Side-chain swaps in a minibinder for a Streptomyces DUF4303 domain-containing protein

Target sequence, possibly a single domain of the protein: MPSVSPYVTIEEWEASAAAQRAAARGVARLIADTLRHQFPGAAYLVLTSDPEHEPAAQLFPHSIRDETGAALYDFEDHLMPPVEHGTPLSAAWWDLSPRDPFDLRLILRCLHTAGAVFDTYPPDLHTDGDPVDESLPCLLLSSTARPAPFHQENDATASERLLRPYSPPAGSTARHGKAARDS

Starting binder sequence: SEEAEEAYDEWARAIEEGDPEMYVRRVQRRLGYYGIEVPDDPDEALAQVRELVEDYPEEMAELLQMIL

Folding the sequences together gives this model.
Amino acid sequence: MPSVSPYVTIEEWEASAAAQRAAARGVARLIADTLRHQFPGAAYLVLTSDPEHEPAAQLFPHSIRDETGAALYDFEDHLMPPVEHGTPLSAAWWDLSPRDPFDLRLILRCLHTAGAVFDTYPPDLHTDGDPVDESLPCLLLSSTARPAPFHQENDATASERLLRPYSPPAGSTARHGKAARDS
Amino acid sequence: SEEAEEAYDEWARAIEEGDPEMYVRRVQRRLGYYGIEVPDDPDEALAQVRELVEDYPEEMAELLQMIL
Repeated sequence: MPSVSPYVTIEEWEASAAAQRAAARGVARLIADTLRHQFPGAAYLVLTSDPEHEPAAQLFPHSIRDETGAALYDFEDHLMPPVEHGTPLSAAWWDLSPRDPFDLRLILRCLHTAGAVFDTYPPDLHTDGDPVDESLPCLLLSSTARPAPFHQENDATASERLLRPYSPPAGSTARHGKAARDS
Repeated sequence: SEEAEEAYDEWARAIEEGDPEMYVRRVQRRLGYYGIEVPDDPDEALAQVRELVEDYPEEMAELLQMIL
């Protein structure tokens, strides 16, 4: 059997890479199903970075938004809505809790560190700033989400990426306190 | 406090009627941040967490709500 070779074959490596991508999509689906359960109408998990303090371009949660772009949750509160114990959603989180936004940040950091999800986001796109003004990266949470297109010529790979540019809905021009101050 | 007692009862129910390994590990993870080790055995975990709820009701209410 080829499995007794002292070398990993190219075929085995390709199968492992495909399994890793499938697992990452599975985790993204778990997050989406969980957040839709916790926040009815959730369409986007908007992510941001802090390049001053996280130079590896790590992404972390900014807000959960509905299809109109309204913020349902901004991660300033530390307790998210419950997911009932004894359900498949709760069980899939294992020793992490869907009520704890720090645990969501840990999952996203693990995916980023593993290089499975976030190292393919185009580097010429913004990852910080205000989501009403910028197409920050987002995870799509529902079929009603309408992300912005990538600006790169190779848009054919866009459907394979887990993260998409967030597209603020037309007429969503809320100028948060910073923009409203005319400074 | 009443909040702490409700959270403990719900967590204990999840252990007794649901997945004891998972809910013991959830509390072990969070108490481990404070250097408190909770036994793997569900009956021992229930007893130790009961004592913590009695000694630190506000802190434990918050912790138990977080893991449920």

The site on the target is mostly loop, including L79, H85 and the stretch from W94 to D100, with S90, A91, W93, F102, D103 and L106 in helices. The 68-residue binder meets it through helices 1, 2 and 4, so any residue numbered above 68 is the target's. All structures and changes in binding here are computed predictions, not observations. Each mutant is made from the best design so far and compared with it.

Q: Binder Y33, on helix 2, only grazes target F102 and L106. What does Y33L do?

A: Predicted binding is about the same, and the starting design stays. L33 makes no lasting contact, binder Y23 gains a hydrogen bond to target H85, and binder R29 moves its salt bridge from D95 to D103. The tyrosine probably had little to lose.

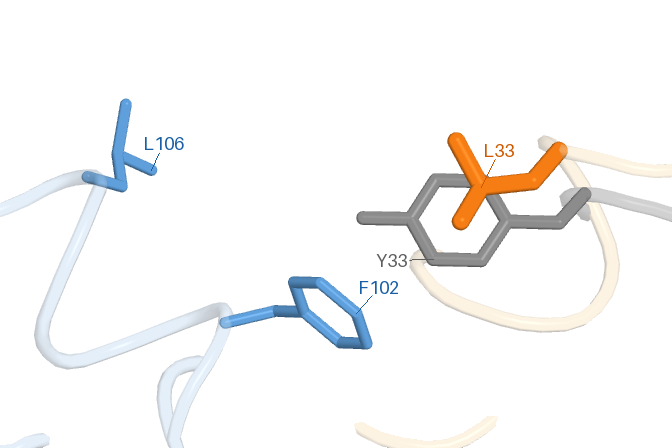
Y33L near target F102 and L106, with the old side chain gray, the new one orange and target residues blue. Each close-up shows one of several predicted models, with close polar atoms joined by dashes; a bond that most other predictions lack is treated as absent in the text.

Q: Binder R30, on helix 2, forms a salt bridge with target D100. How does R30Y fare?

A: It is predicted to bind far more weakly, with no reliable placement on the target, and is dropped. Tyrosine is neutral and bulky, so it probably cannot replace a flexible positive partner for D100.

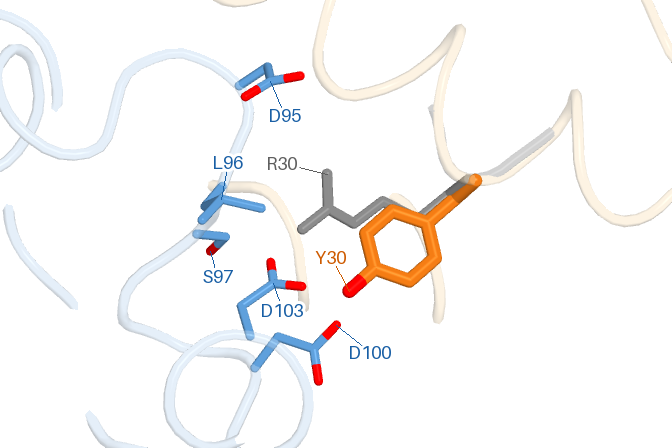
R30Y overlaid on the earlier design's pose, with target D95, D100 and D103.

Q: Binder A14, on helix 1, rests against target H85. R26, on helix 2, hydrogen-bonds to the backbone of target S90, W94 and L96 and to the S90 side chain, and lies against D95. What follows from A14Q with R26K?

A: The pair is predicted to bind much more weakly and is set aside. No trustworthy complex emerges. Lysine keeps the charge but spans fewer acceptors than arginine, which may matter in this setting, though neither swap can be blamed alone.

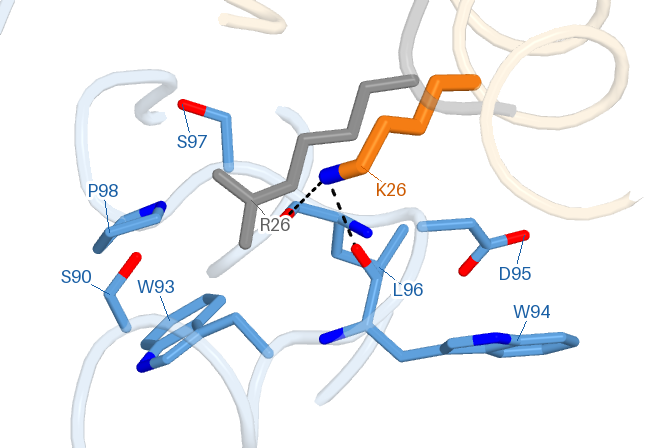
R26K with target S90 and W93 through P98.

Q: Binder R26 bonds to the target's backbone, and R30 pairs with target D100. What about R26H with R30N?

A: Far weaker binding is predicted, the binder's position is uncertain, and both arginines stay. The replacements are shorter and largely uncharged, so both interactions may be lost together.

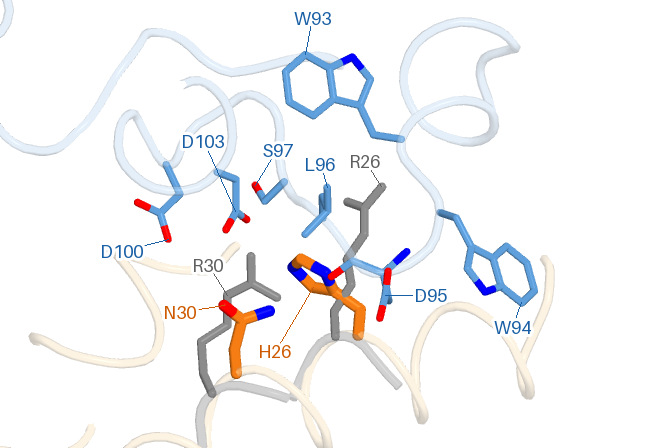
R26H and R30N overlaid on the earlier design's pose, with target W93 through S97, D100 and D103.

Q: Binder M66, on helix 4, touches target H78, L79 and D100, and makes a backbone hydrogen bond to S97. What is the effect of M66L?

A: This mutant is predicted to bind more tightly and becomes the best design so far. L66 keeps the L79, D100 and S97 contacts and gives up H78, so the contacts do not explain the gain. Leucine is less flexible than methionine and may cost less to hold in place.

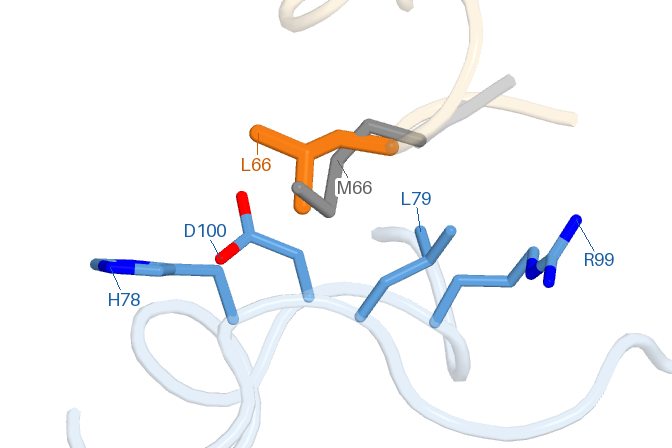
M66L with target H78, L79, R99 and D100.

Q: Binder M22, on helix 2, sits against target A91 and W94, while Q65, on helix 4, touches target L79. How do M22K and Q65R do together?

A: They are predicted to bind far more weakly, without a dependable pose, and are discarded. Both put a charge against nonpolar target side chains, which could be costly, but their shares cannot be separated.

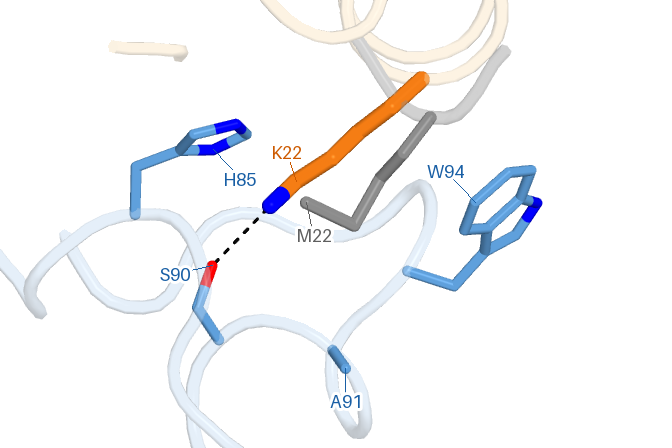
M22K with target H85, S90, A91 and W94.

Q: Binder R26 now bonds to the backbone of target S90, W94 and L96 and lies against D95. What does R26H do alone?

A: The prediction is much weaker binding, with no settled pose, so R26 stays. Histidine can donate hydrogen bonds, but is probably too short and too weakly charged to engage these backbone carbonyls.

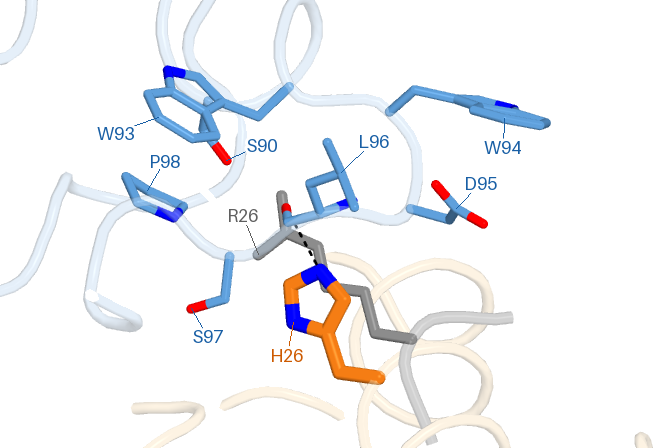
R26H with target S90 and W93 through P98.

Q: What happens when binder R26, with those same backbone bonds, is swapped for methionine in R26M?

A: This mutant is predicted to bind far more weakly, cannot be placed reliably, and is dropped. Methionine is long and flexible but has no charge or donor group, which suggests that reach is not enough.

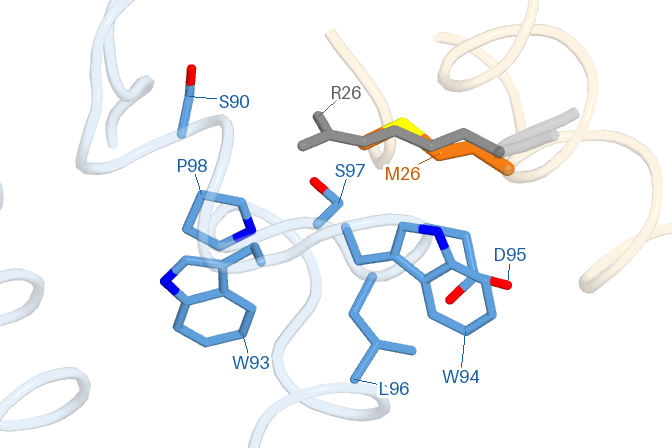
R26M with target S90 and W93 through P98.

Q: Binder A14 touches target H85, and R26 bonds to the target's loop backbone. What comes of A14P with R26N?

A: Predicted binding is much weaker, no convincing complex forms, and neither swap is kept. Proline may disrupt helix 1, and asparagine is short and neutral. Either could be responsible.

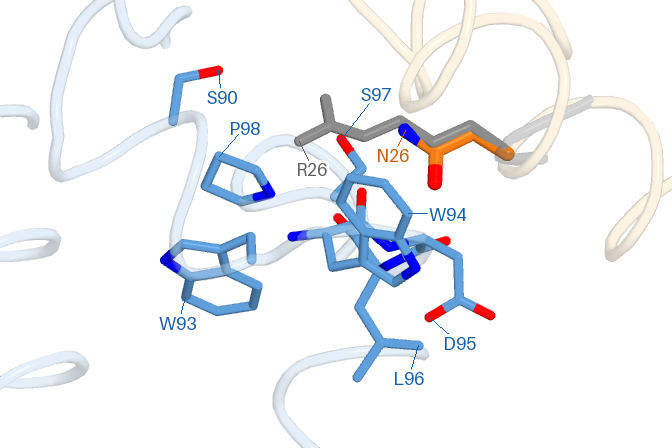
R26N overlaid on the earlier design's pose, with target S90 and W93 through P98.

Q: Binder M22 makes nonpolar contact with target A91 and W94. How does M22Q compare?

A: It is predicted to bind more tightly and joins L66 in the best design so far. Q22 gives up A91, stays against W94, and hydrogen-bonds to the backbone of S90 and W94. Binder E17 also comes to touch target H85. Glutamine probably suits this spot because it offers similar length with a neutral polar tip for the exposed backbone.

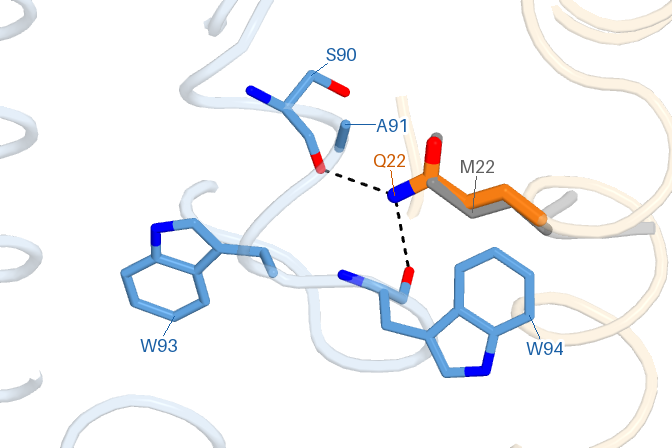
M22Q with target S90, A91, W93 and W94.

Q: Binder Q65 leans on target L79. What does Q65I do?

A: Predicted binding hardly changes, and the swap is not kept here. I65 also touches L79, while binder E17 loses contact with H85. A more hydrophobic partner for L79 seems to add little by itself.

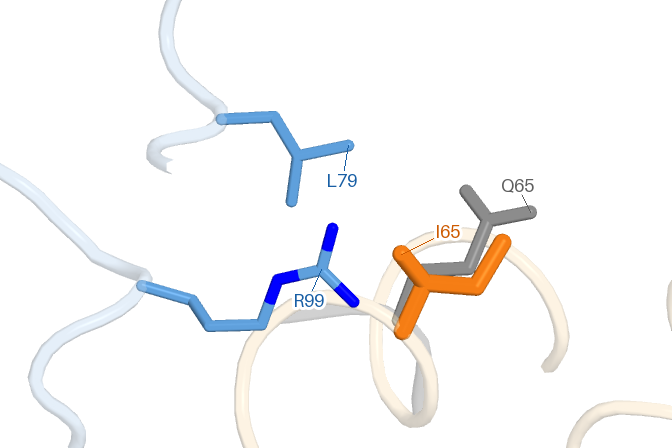
Q65I with target L79 and R99.

Q: Binder E21 and Q22, on helix 2, both touch target W94, and Q22 bonds to the backbone of S90 and W94. What about E21N with Q22R?

A: The mutant is predicted to bind far more weakly, has no credible pose, and is dropped. Arginine may be too large or too charged for glutamine's niche, though the shorter N21 could also lose contact with W94.

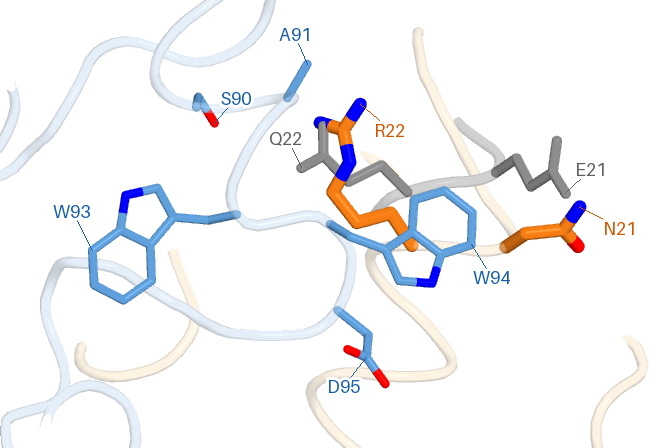
Q22R and E21N with target S90, A91, W93, W94 and D95.

Q: Binder R26 bonds to the target's backbone beside D95, and Q65 touches target L79. What is the result of R26E with Q65R?

A: Much weaker binding is predicted, with no reliable pose, and both swaps are discarded. Glutamate would face carbonyl oxygens and an aspartate with a negative charge, a likely mismatch, although R65 may contribute.

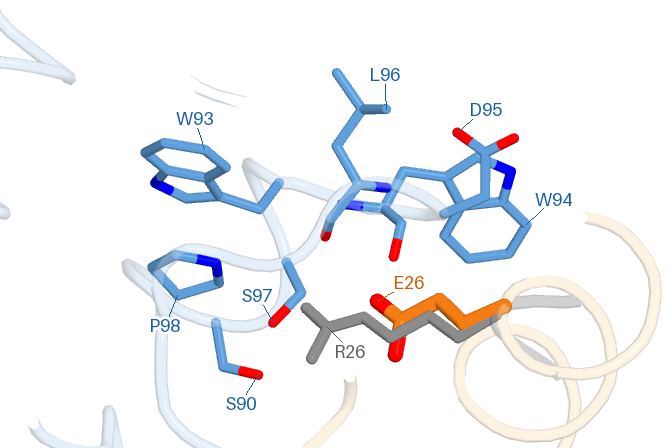
R26E overlaid on the earlier design's pose, with target S90 and W93 through P98.

Q: Binder R26 reaches the backbone of target S90, W94 and L96. How does R26Y fare?

A: It is predicted to bind far more weakly and finds no definite position, so arginine stays. Tyrosine has length and a hydroxyl donor, but its rigid, neutral ring is probably a poor substitute for a flexible positive tip.

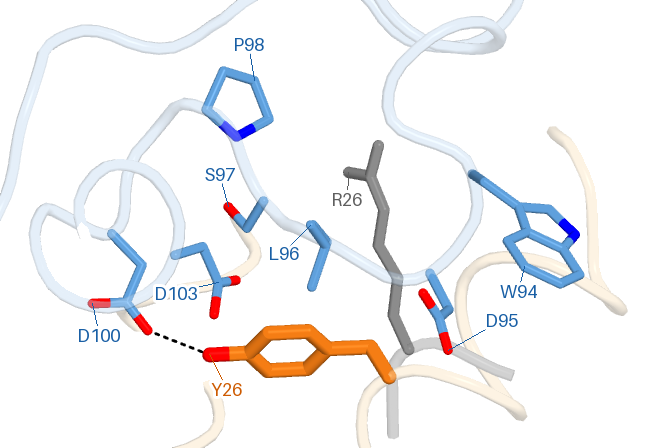
R26Y with target W94 through P98, D100 and D103.

Q: Binder A14 touches target H85, and Q65 touches target L79. What do A14Q and Q65I do together?

A: The pair is predicted to bind more tightly, and both swaps enter the best design so far. Each keeps its partner, but the contacts around H85 change. Binder Y23 gains a hydrogen bond to it, the terminal L68 gains packing and a backbone hydrogen bond, and E17 lets go. Since Q65I alone made little difference, Q14 probably helps enclose H85, either by itself or together with I65.

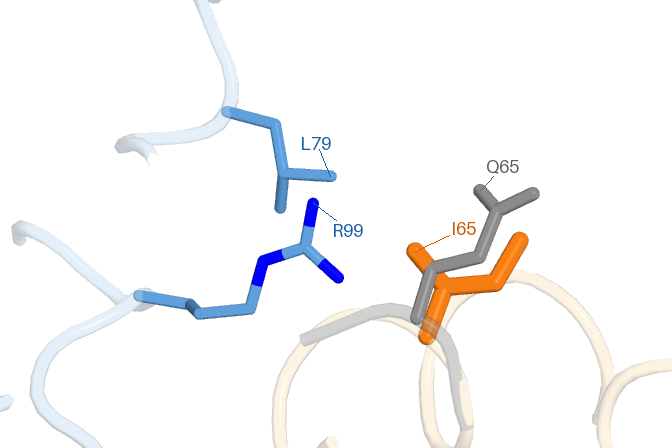
Q65I with target L79 and R99.

Q: Binder Q22 touches target W94 and bonds to the S90 and W94 backbone. L68, in the closing loop, rests on target H85 and makes a backbone hydrogen bond to it. What follows from Q22E with L68F?

A: This mutant is predicted to bind much more weakly, with its placement in doubt, and is dropped. Glutamate lacks the amide that can donate to backbone carbonyls, and phenylalanine may crowd H85. The cause could be either or both.

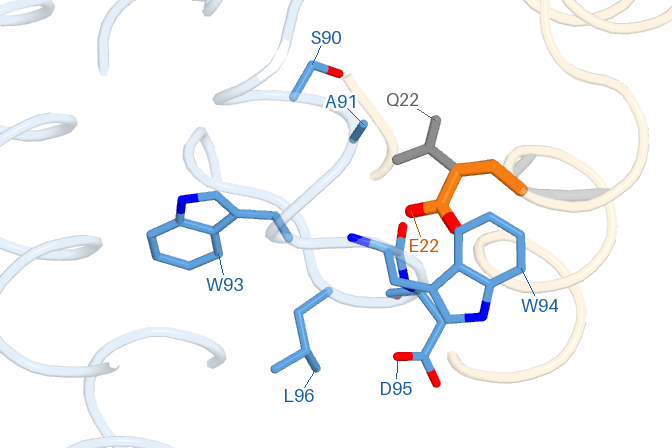
Q22E overlaid on the earlier design's pose, with target S90, A91 and W93 through L96.

Q: Binder R26 still bonds to the backbone of target S90, W94 and L96 and lies against D95. What does R26K do in the current design?

A: Binding is predicted to be about equal, and R26 is retained. K26 keeps the W94 and L96 bonds and the D95 contact but misses S90, and binder Y33 loses a contact with target F102. A long, positive donor seems to be what this position needs. The earlier mutant with Q14 and K26 fared far worse, so Q22, I65 or L66 may supply the support that makes lysine tolerable.

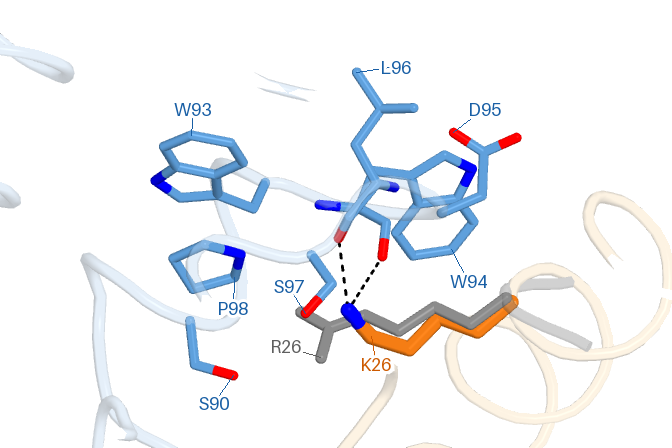
R26K with target S90 and W93 through P98.

Q: Binder Q14 touches target H85, and I65 touches target L79. What is the effect of Q14A with I65R?

A: The mutant is predicted to bind more weakly and is not kept. A14 and R65 still touch the same partners, but binder Y23 and L68 lose their hydrogen bonds to H85, and Y33 leaves F102. This fits a role for Q14 around H85, though arginine beside L79 may share the blame.

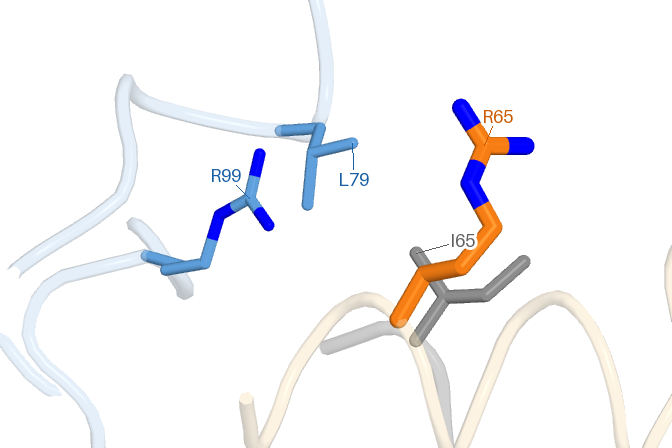
I65R with target L79 and R99.

The best design overall carries A14Q, M22Q, Q65I and M66L. It is predicted to bind far more tightly than the starting design, and its modelled interface is confident.

Final binder sequence: SEEAEEAYDEWARQIEEGDPEQYVRRVQRRLGYYGIEVPDDPDEALAQVRELVEDYPEEMAELLILIL

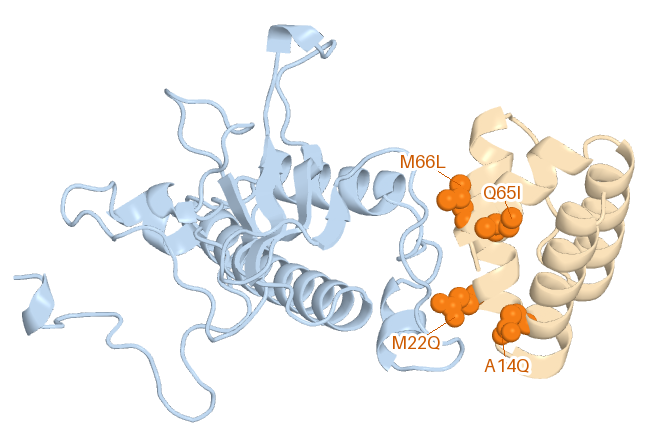
The whole final complex, with the target pale blue, the binder pale orange and the side chains that differ from the start as orange spheres.

Against this target, the predictions favor hydrogen bonds from binder helix 2 to the exposed backbone of target S90, W94 and L96. Position 26 needs a long, positive donor, most dependably arginine, with lysine tolerated only in the improved design. Position 22 favors neutral glutamine over methionine. Around them, binder E21 and R25 lie against target W94, R29 pairs with D95, and R30 pairs with D100 and D103.

On the flanks, the predictions favor leucine at binder position 66, against target L79 and D100, and glutamine at 14 combined with isoleucine at 65, which lets Y23 and L68 bond to target H85. Position 33 accepted leucine with little change.

The clearest things to avoid are uncharged side chains at binder position 26 and tyrosine at 30. A charge at 22, a negative charge at 26, arginine at 65, proline at 14, asparagine at 21 or 30 and phenylalanine at 68 also call for caution, though each appeared only alongside another swap in mutants predicted to bind more weakly.